# Side-chain changes in a minibinder against a phage repressor

The starting design, a 90-residue minibinder, was modelled with its first strand paired to a strand of the target, a phage repressor from Enterobacterales. All structures and effects on binding were computer predictions rather than measurements.

Target sequence: METGKRIRQLRKAKNMTILELATSVGSDVGNISRLERGVQGFTEQLLVKISAALGVKVADLFTEEELGIDPVDKTVNTEVKSYVVAVLDAKASAGNGVAVFNEVDETISSIIYENDKAMEIFGHRPAESMRVITVVGDSMSGTIETGDNIFVDISKDYFDGDGIYVFKFKGSLMVKRLQFTADGLLVRSDNPKYADWLIREENEKYLKVLGRVIYTHSVTRYV

Starting design: SLSDAEPTGLSLILRRVEPDAWFAGLVFELAGRSERALFLTREEPSGRLRAAPIRSSLPDGLSPALVRRLRRAVRRMTRAYVDREARRRR

In silico complex, binder last:
Amino acid sequence: METGKRIRQLRKAKNMTILELATSVGSDVGNISRLERGVQGFTEQLLVKISAALGVKVADLFTEEELGIDPVDKTVNTEVKSYVVAVLDAKASAGNGVAVFNEVDETISSIIYENDKAMEIFGHRPAESMRVITVVGDSMSGTIETGDNIFVDISKDYFDGDGIYVFKFKGSLMVKRLQFTADGLLVRSDNPKYADWLIREENEKYLKVLGRVIYTHSVTRYV
Amino acid sequence: SLSDAEPTGLSLILRRVEPDAWFAGLVFELAGRSERALFLTREEPSGRLRAAPIRSSLPDGLSPALVRRLRRAVRRMTRAYVDREARRRR
Repeated sequence: METGKRIRQLRKAKNMTILELATSVGSDVGNISRLERGVQGFTEQLLVKISAALGVKVADLFTEEELGIDPVDKTVNTEVKSYVVAVLDAKASAGNGVAVFNEVDETISSIIYENDKAMEIFGHRPAESMRVITVVGDSMSGTIETGDNIFVDISKDYFDGDGIYVFKFKGSLMVKRLQFTADGLLVRSDNPKYADWLIREENEKYLKVLGRVIYTHSVTRYV
Repeated sequence: SLSDAEPTGLSLILRRVEPDAWFAGLVFELAGRSERALFLTREEPSGRLRAAPIRSSLPDGLSPALVRRLRRAVRRMTRAYVDREARRRR
């Protein structure tokens, strides 16, 4: 595999042994040898670690042939119609709460849809109001499973009727069903193992709604 | 058979790895099956985007022509993202 040959060339140019490279990236000699010979594939994380150990950019691990030079598309006017949704780190969101949801630059990745697919999922919602987080935990199991991506409308940063919300309560980031009742906002976990609880009027000051869940995508995985 | 199918339902997950490079995970439907492929994308100083497949991530049985079509889609979708981000930074 050409990427493996490129890595070998760069390693040898630095007078680095396979053992030294393996140690630097937290791997072993056998694994690195197989990667260089093209017998084994690469993960994103390993490519990043190898590039760092070799003192090069990740893109430098790919040859000009692998990168390809396709003819420039003459129809560049069609590219403006993509729908782009920012993906947030759920742990980073918890650590940086409201700022992460309100800051465009706090994304860890983005999902780009072609417009026909986006219309099917989001309708007329502007892309700027959409965020994706990956769910951790099982409190909404039966509706939202661990590892699912949930699509959140952050323009709904208030209770906008019964539904599933992303919110902070006393500093803790949660994904739960909120329901209006005469006694306050009922917080429901769709997993029956978890007890319901109530945000009474006197405790609403501790509630910060971050957005309303619009869609879940249980089969989507980041690769 | 798979070489004749049209990929549809494209979505792309971009993760920035360097100021001018991303890992790009393409999700698409091919012959009624959900498929995934990983690419590296890079923006040259000229503004031209390039994309390389991470070959071990490619579904089995893809023709070279189909891989080139997927690469072009990845490049196009990354272009749209980069242009949008450039507008936001102004």

Binder L12 and L14 formed backbone hydrogen bonds with target I112 and S110, respectively. Further along the binder's sheet, F23, L40 and I54 covered a hydrophobic patch comprising target L47, V48, V58, A59 and F62, while M77 and Y81 in its helix packed against target I112.

Each design was made from and compared with the incumbent, the best design so far. Residues belong to the binder unless labelled as the target's.

## 1. L14Y and R36N

In the first strand, L14 bonded to target S110 and packed on target I112; R36, in the third, grazed target R221 and V223. Predicted affinity fell, and no reliable pose emerged. Tyrosine may have fitted the strand pairing poorly, although either change could have been responsible.

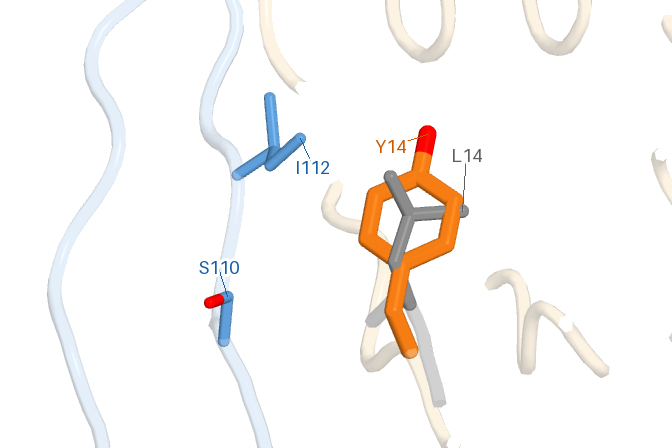
L14Y beside target S110 and I112, with the old side chain gray, the new one orange and target residues blue. Throughout, dashed lines are the polar contacts of just the one model drawn; the discussion ignores those that don't recur across predictions.

## 2. D20N and L38V

Loop residue D20 had no persistent contact, and third-strand L38 rested on target E44. Predicted affinity was essentially unchanged, so the incumbent stayed. N20 remained free and V38 still reached target E44, suggesting that a smaller aliphatic side chain sufficed there.

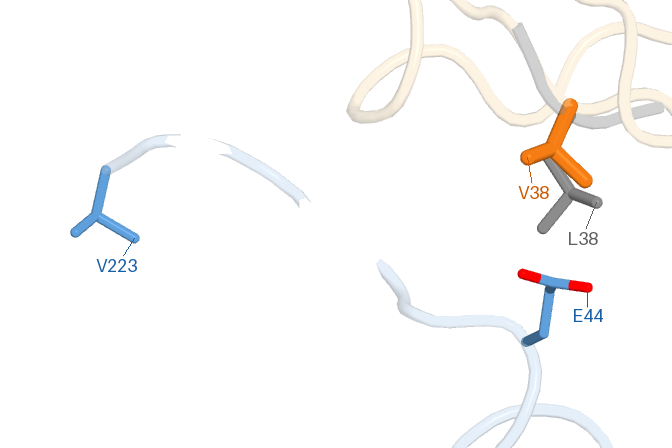
L38V with target E44 and V223.

## 3. L14T and E18W

L14 lay in the strand pairing, while E18, later in that strand, packed on target K57 and hydrogen-bonded to the target V58 backbone. Predicted affinity dropped sharply, with no dependable placement. Reduced hydrophobic cover and the loss of an acid near lysine were both plausible causes.

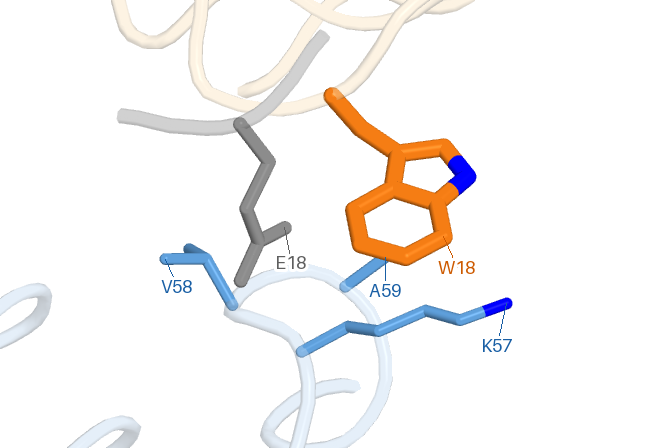
E18W with target K57, V58 and A59.

## 4. R42N

R42, in the third strand, only brushed target A59, E64 and L67. The change was expected to enhance affinity and was carried forward. N42 packed on target A59, perhaps because a short, neutral side chain settled there more readily than a long, flexible one.

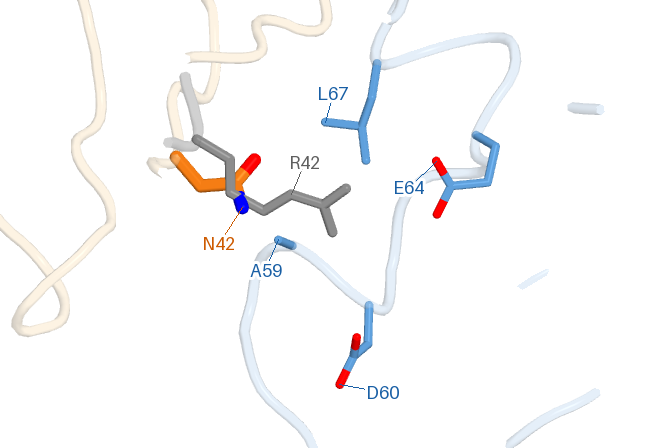
R42N with target A59, D60, E64 and L67.

## 5. R71N and R84V

In the helix, R71 hydrogen-bonded to the target E66 backbone and R84 packed on target V84. Predicted affinity rose substantially, making this the incumbent.

N71 merely grazed target L67, while binder V84 kept its contact, plausibly a better match for the target's valine. Elsewhere, I13 and R15 gained packing on target I108, and L14 added a backbone bond to target S109. The extended pairing may explain the gain, but neither change could be credited alone.

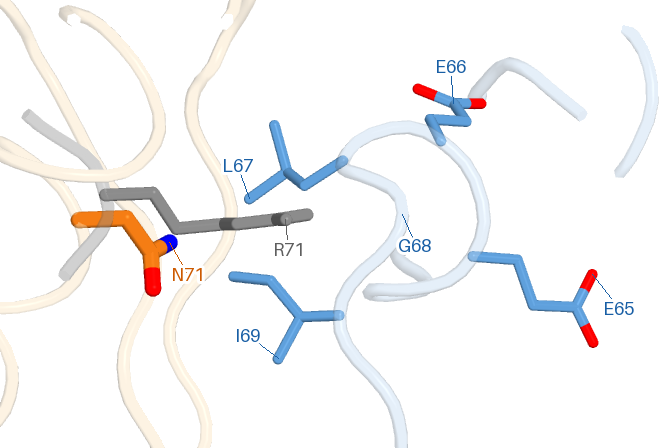
R71N with target E65, E66, L67, G68 and I69.

## 6. L40I and A80V

Third-strand L40 packed on target V58, A59 and F62; helical A80 lightly touched target S82 and V84. Together the changes were expected to reduce affinity greatly, and the pose became uncertain. Both introduced β-branching, which could have crowded either site.

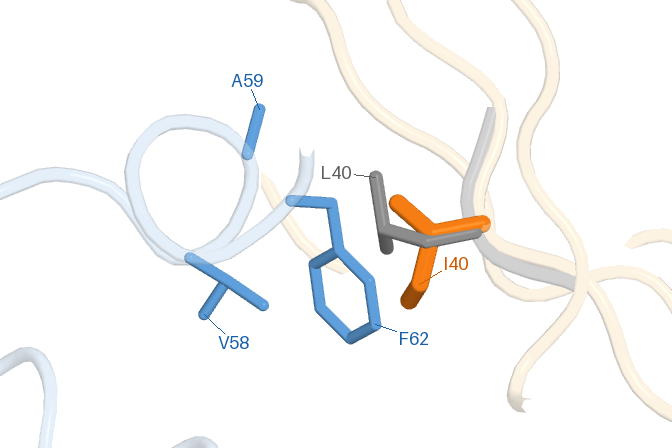
L40I, overlaid on the earlier pose, with target V58, A59 and F62.

## 7. S46W and R48F

Loop residue S46 had no lasting partner, whereas fourth-strand R48 formed a salt bridge with target E64. Predicted affinity fell steeply, leaving no trustworthy pose. Two aromatics probably suited this acidic neighbourhood poorly.

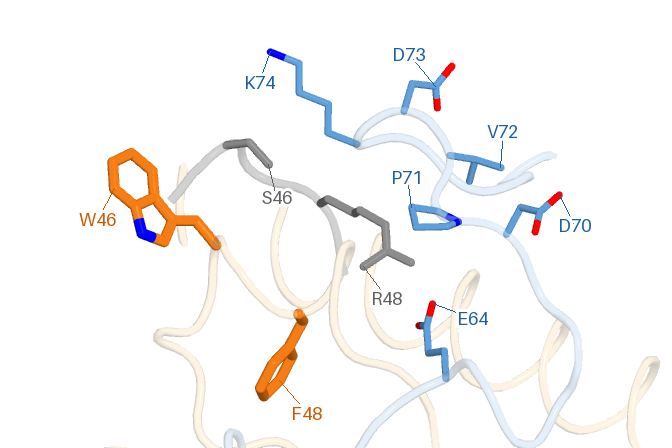
R48F and S46W, overlaid on the earlier pose, with target E64 and D70 to K74.

## 8. D20N and F23V

D20 skimmed target K57, and second-strand F23 packed on target E44, L47, V48 and V58. A large fall in affinity was predicted, without a settled pose. Since D20N had been tolerated in design 2, the likelier cause was valine's inability to span the patch covered by the ring.

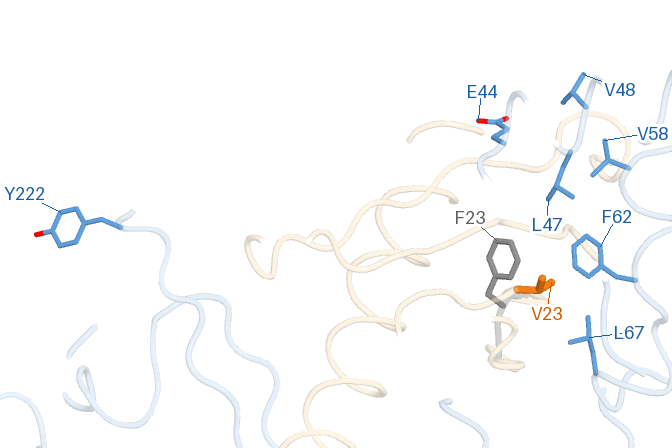
F23V with target E44, L47, V48, V58 and F62.

## 9. R15W

R15, in the first strand, lay against target I108. Tryptophan was expected to reduce affinity markedly. W15 packed on target S109 and Y222 instead, while L14 and R16 lost their hydrogen bonds to target S109 and I13 left target I108. The bulky ring apparently loosened the strand pairing.

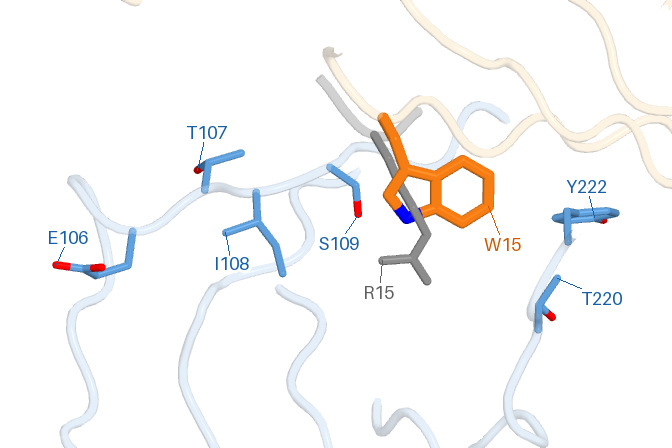
R15W with target I108, S109 and Y222.

## 10. I13G

First-strand I13 packed on target I108 and I111. Predicted affinity declined greatly. The pose shifted, and G13 made only glancing contact with target S110, I111 and Y222. Glycine removed a hydrophobic anchor and probably made the strand more flexible.

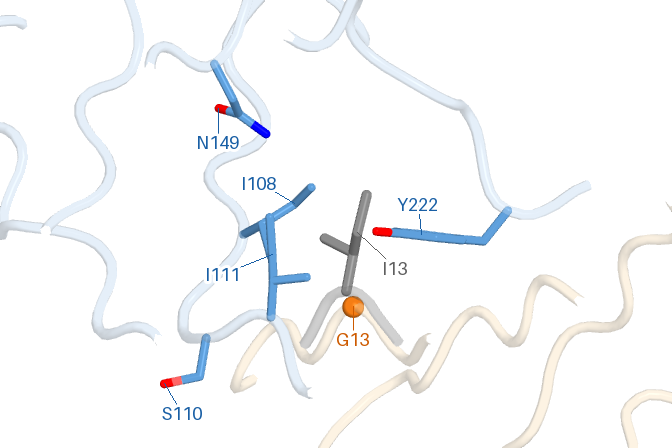
I13G with target I108, S110, I111 and Y222.

## 11. L10F and L38M

Loop residue L10 packed on target E114 and shared a backbone hydrogen bond with it; L38 contacted target E44. The pair lowered predicted affinity severely and gave no credible pose. The contacts did not reveal which change mattered.

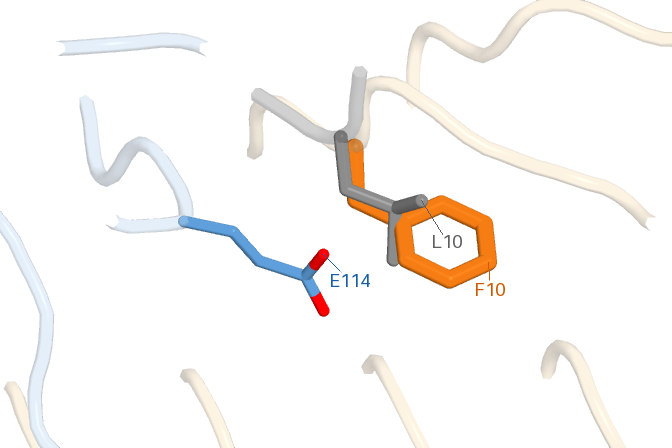
L10F with target E114.

## 12. R16P and Y81F

The backbone of first-strand R16 bonded to target S109, and helical Y81 packed on target V84, S109, S110 and I112. Predicted affinity was much lower.

P16 scarcely touched the target, F81 kept only target S110 and I112, and I13 and L14 also lost contacts. Proline lacks an amide hydrogen and probably disrupted the pairing, though the missing tyrosine hydroxyl may have contributed.

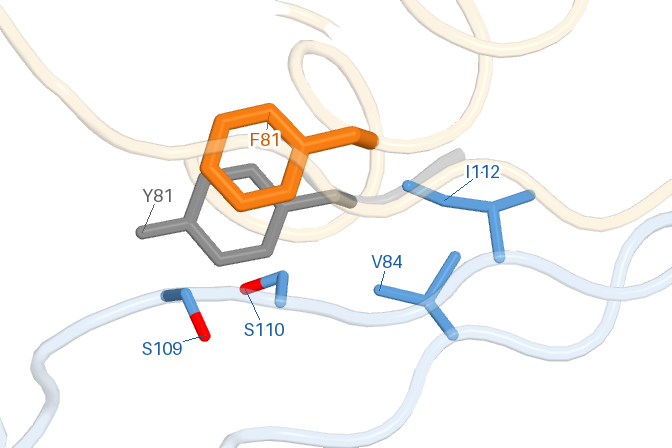
Y81F with target V84, S109, S110 and I112.

## 13. L14I and M77K

L14 bonded to target S109 and S110 and packed on target I112; helical M77 covered target I112 and Y113. A major loss of affinity was predicted, and placement was unreliable. Lysine may have put charge against a hydrophobic surface, but every L14 replacement had also accompanied a predicted loss.

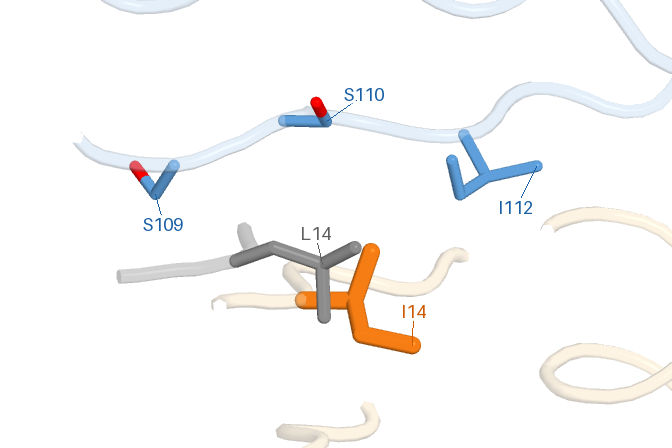
L14I with target S109, S110 and I112.

## 14. E18D

E18 packed on target K57 and V58 and bonded to the latter's backbone. Shortening it was expected to reduce affinity considerably. D18 kept both interactions with target V58 but lost target K57, and R48's salt bridge disappeared. Reach, and not charge alone, seemed to matter.

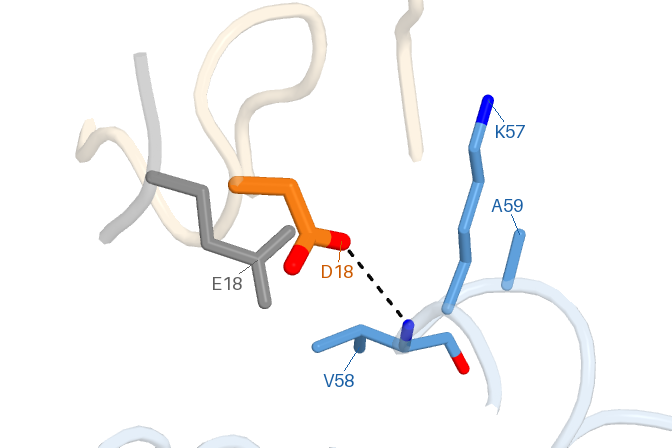
E18D with target K57, V58 and A59.

## 15. R48E and R79H

R48 paired with target E64, while helical R79 had no regular contact. Predicted affinity fell heavily, and no clear pose was found. Repulsion between E48 and the target's acidic residues was a reasonable, though unisolated, explanation.

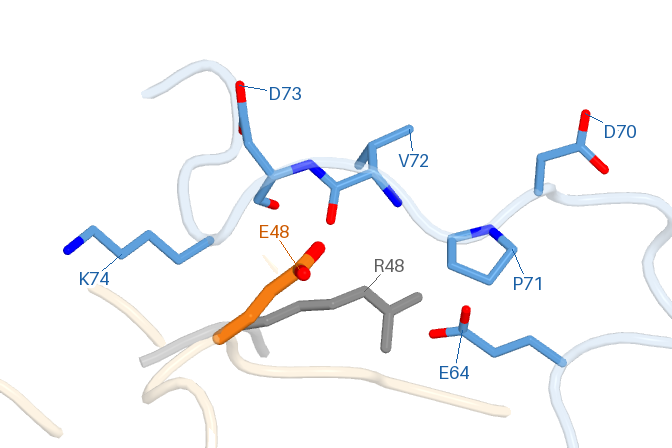
R48E, overlaid on the earlier pose, with target E64, D70 and D73.

## 16. G25T and P53F

Second-strand G25 made no consistent contact, and fourth-strand P53 grazed target F62 and L67. Predicted affinity rose, and both changes were kept.

T25 stayed off the interface and F53 only brushed target E66. However, A51 gained a backbone bond to target L67 and R55 bonded to the target F42 backbone, although R48 lost its salt bridge. Both new residues favor strands, so they may have acted indirectly by regularizing the binder's sheet.

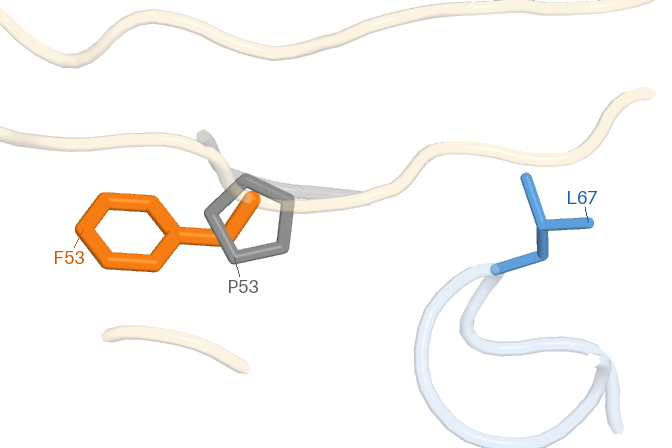
P53F with target L67.

## 17. E18N

E18 still contacted target K57 and V58. Asparagine was expected to reduce affinity drastically and yielded no convincing pose. Shorter and uncharged, it presumably could not reproduce glutamate's fit.

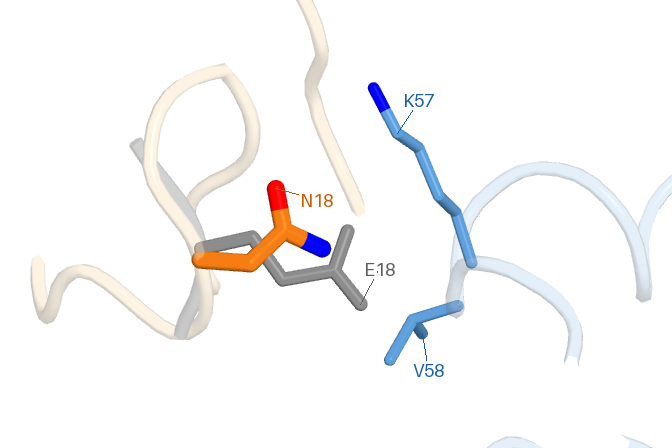
E18N, overlaid on the earlier pose, with target K57 and V58.

## Final design and target preferences

Design 16 was the best overall, carrying G25T, R42N, P53F, R71N and R84V. Its interface was confidently modelled and its predicted affinity far exceeded that of the start.

Final design: SLSDAEPTGLSLILRRVEPDAWFATLVFELAGRSERALFLTNEEPSGRLRAAFIRSSLPDGLSPALVRRLNRAVRRMTRAYVDVEARRRR

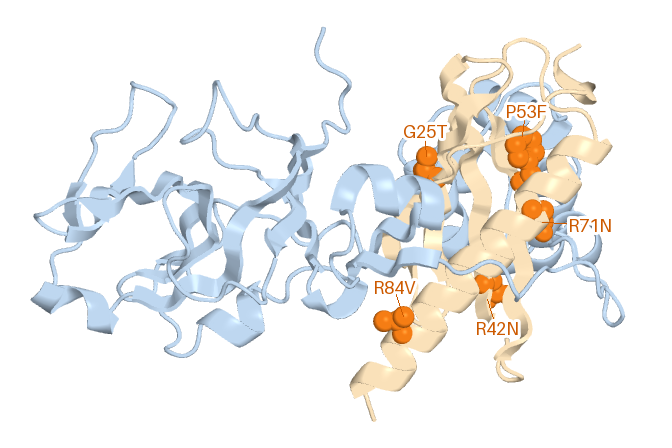
The final complex, with the target pale blue, the binder pale orange and side chains differing from the start as orange spheres.

The predictions favored an intact strand from binder L10 to R16 running along target I108 to E114, with hydrophobic I13 on target I108 and I111, and L14, M77 and Y81 around target I112. On the helical patch they favored aromatic F23, leucine at 40 and the full length of glutamate at 18. Support for L14, F23, L40, M77 and Y81 came from paired changes and was less direct.

At the margins, the predictions favored short N42 and, as pairs, N71 with V84 and T25 with F53. Arginines complemented target E44, E64 and D73, although R48's particular salt bridge was dispensable. They disfavored glycine at 13, tryptophan at 15 and shorter residues at 18, and, more tentatively, proline in the pairing strand, lysine at 77 and acidic or aromatic residues at 48.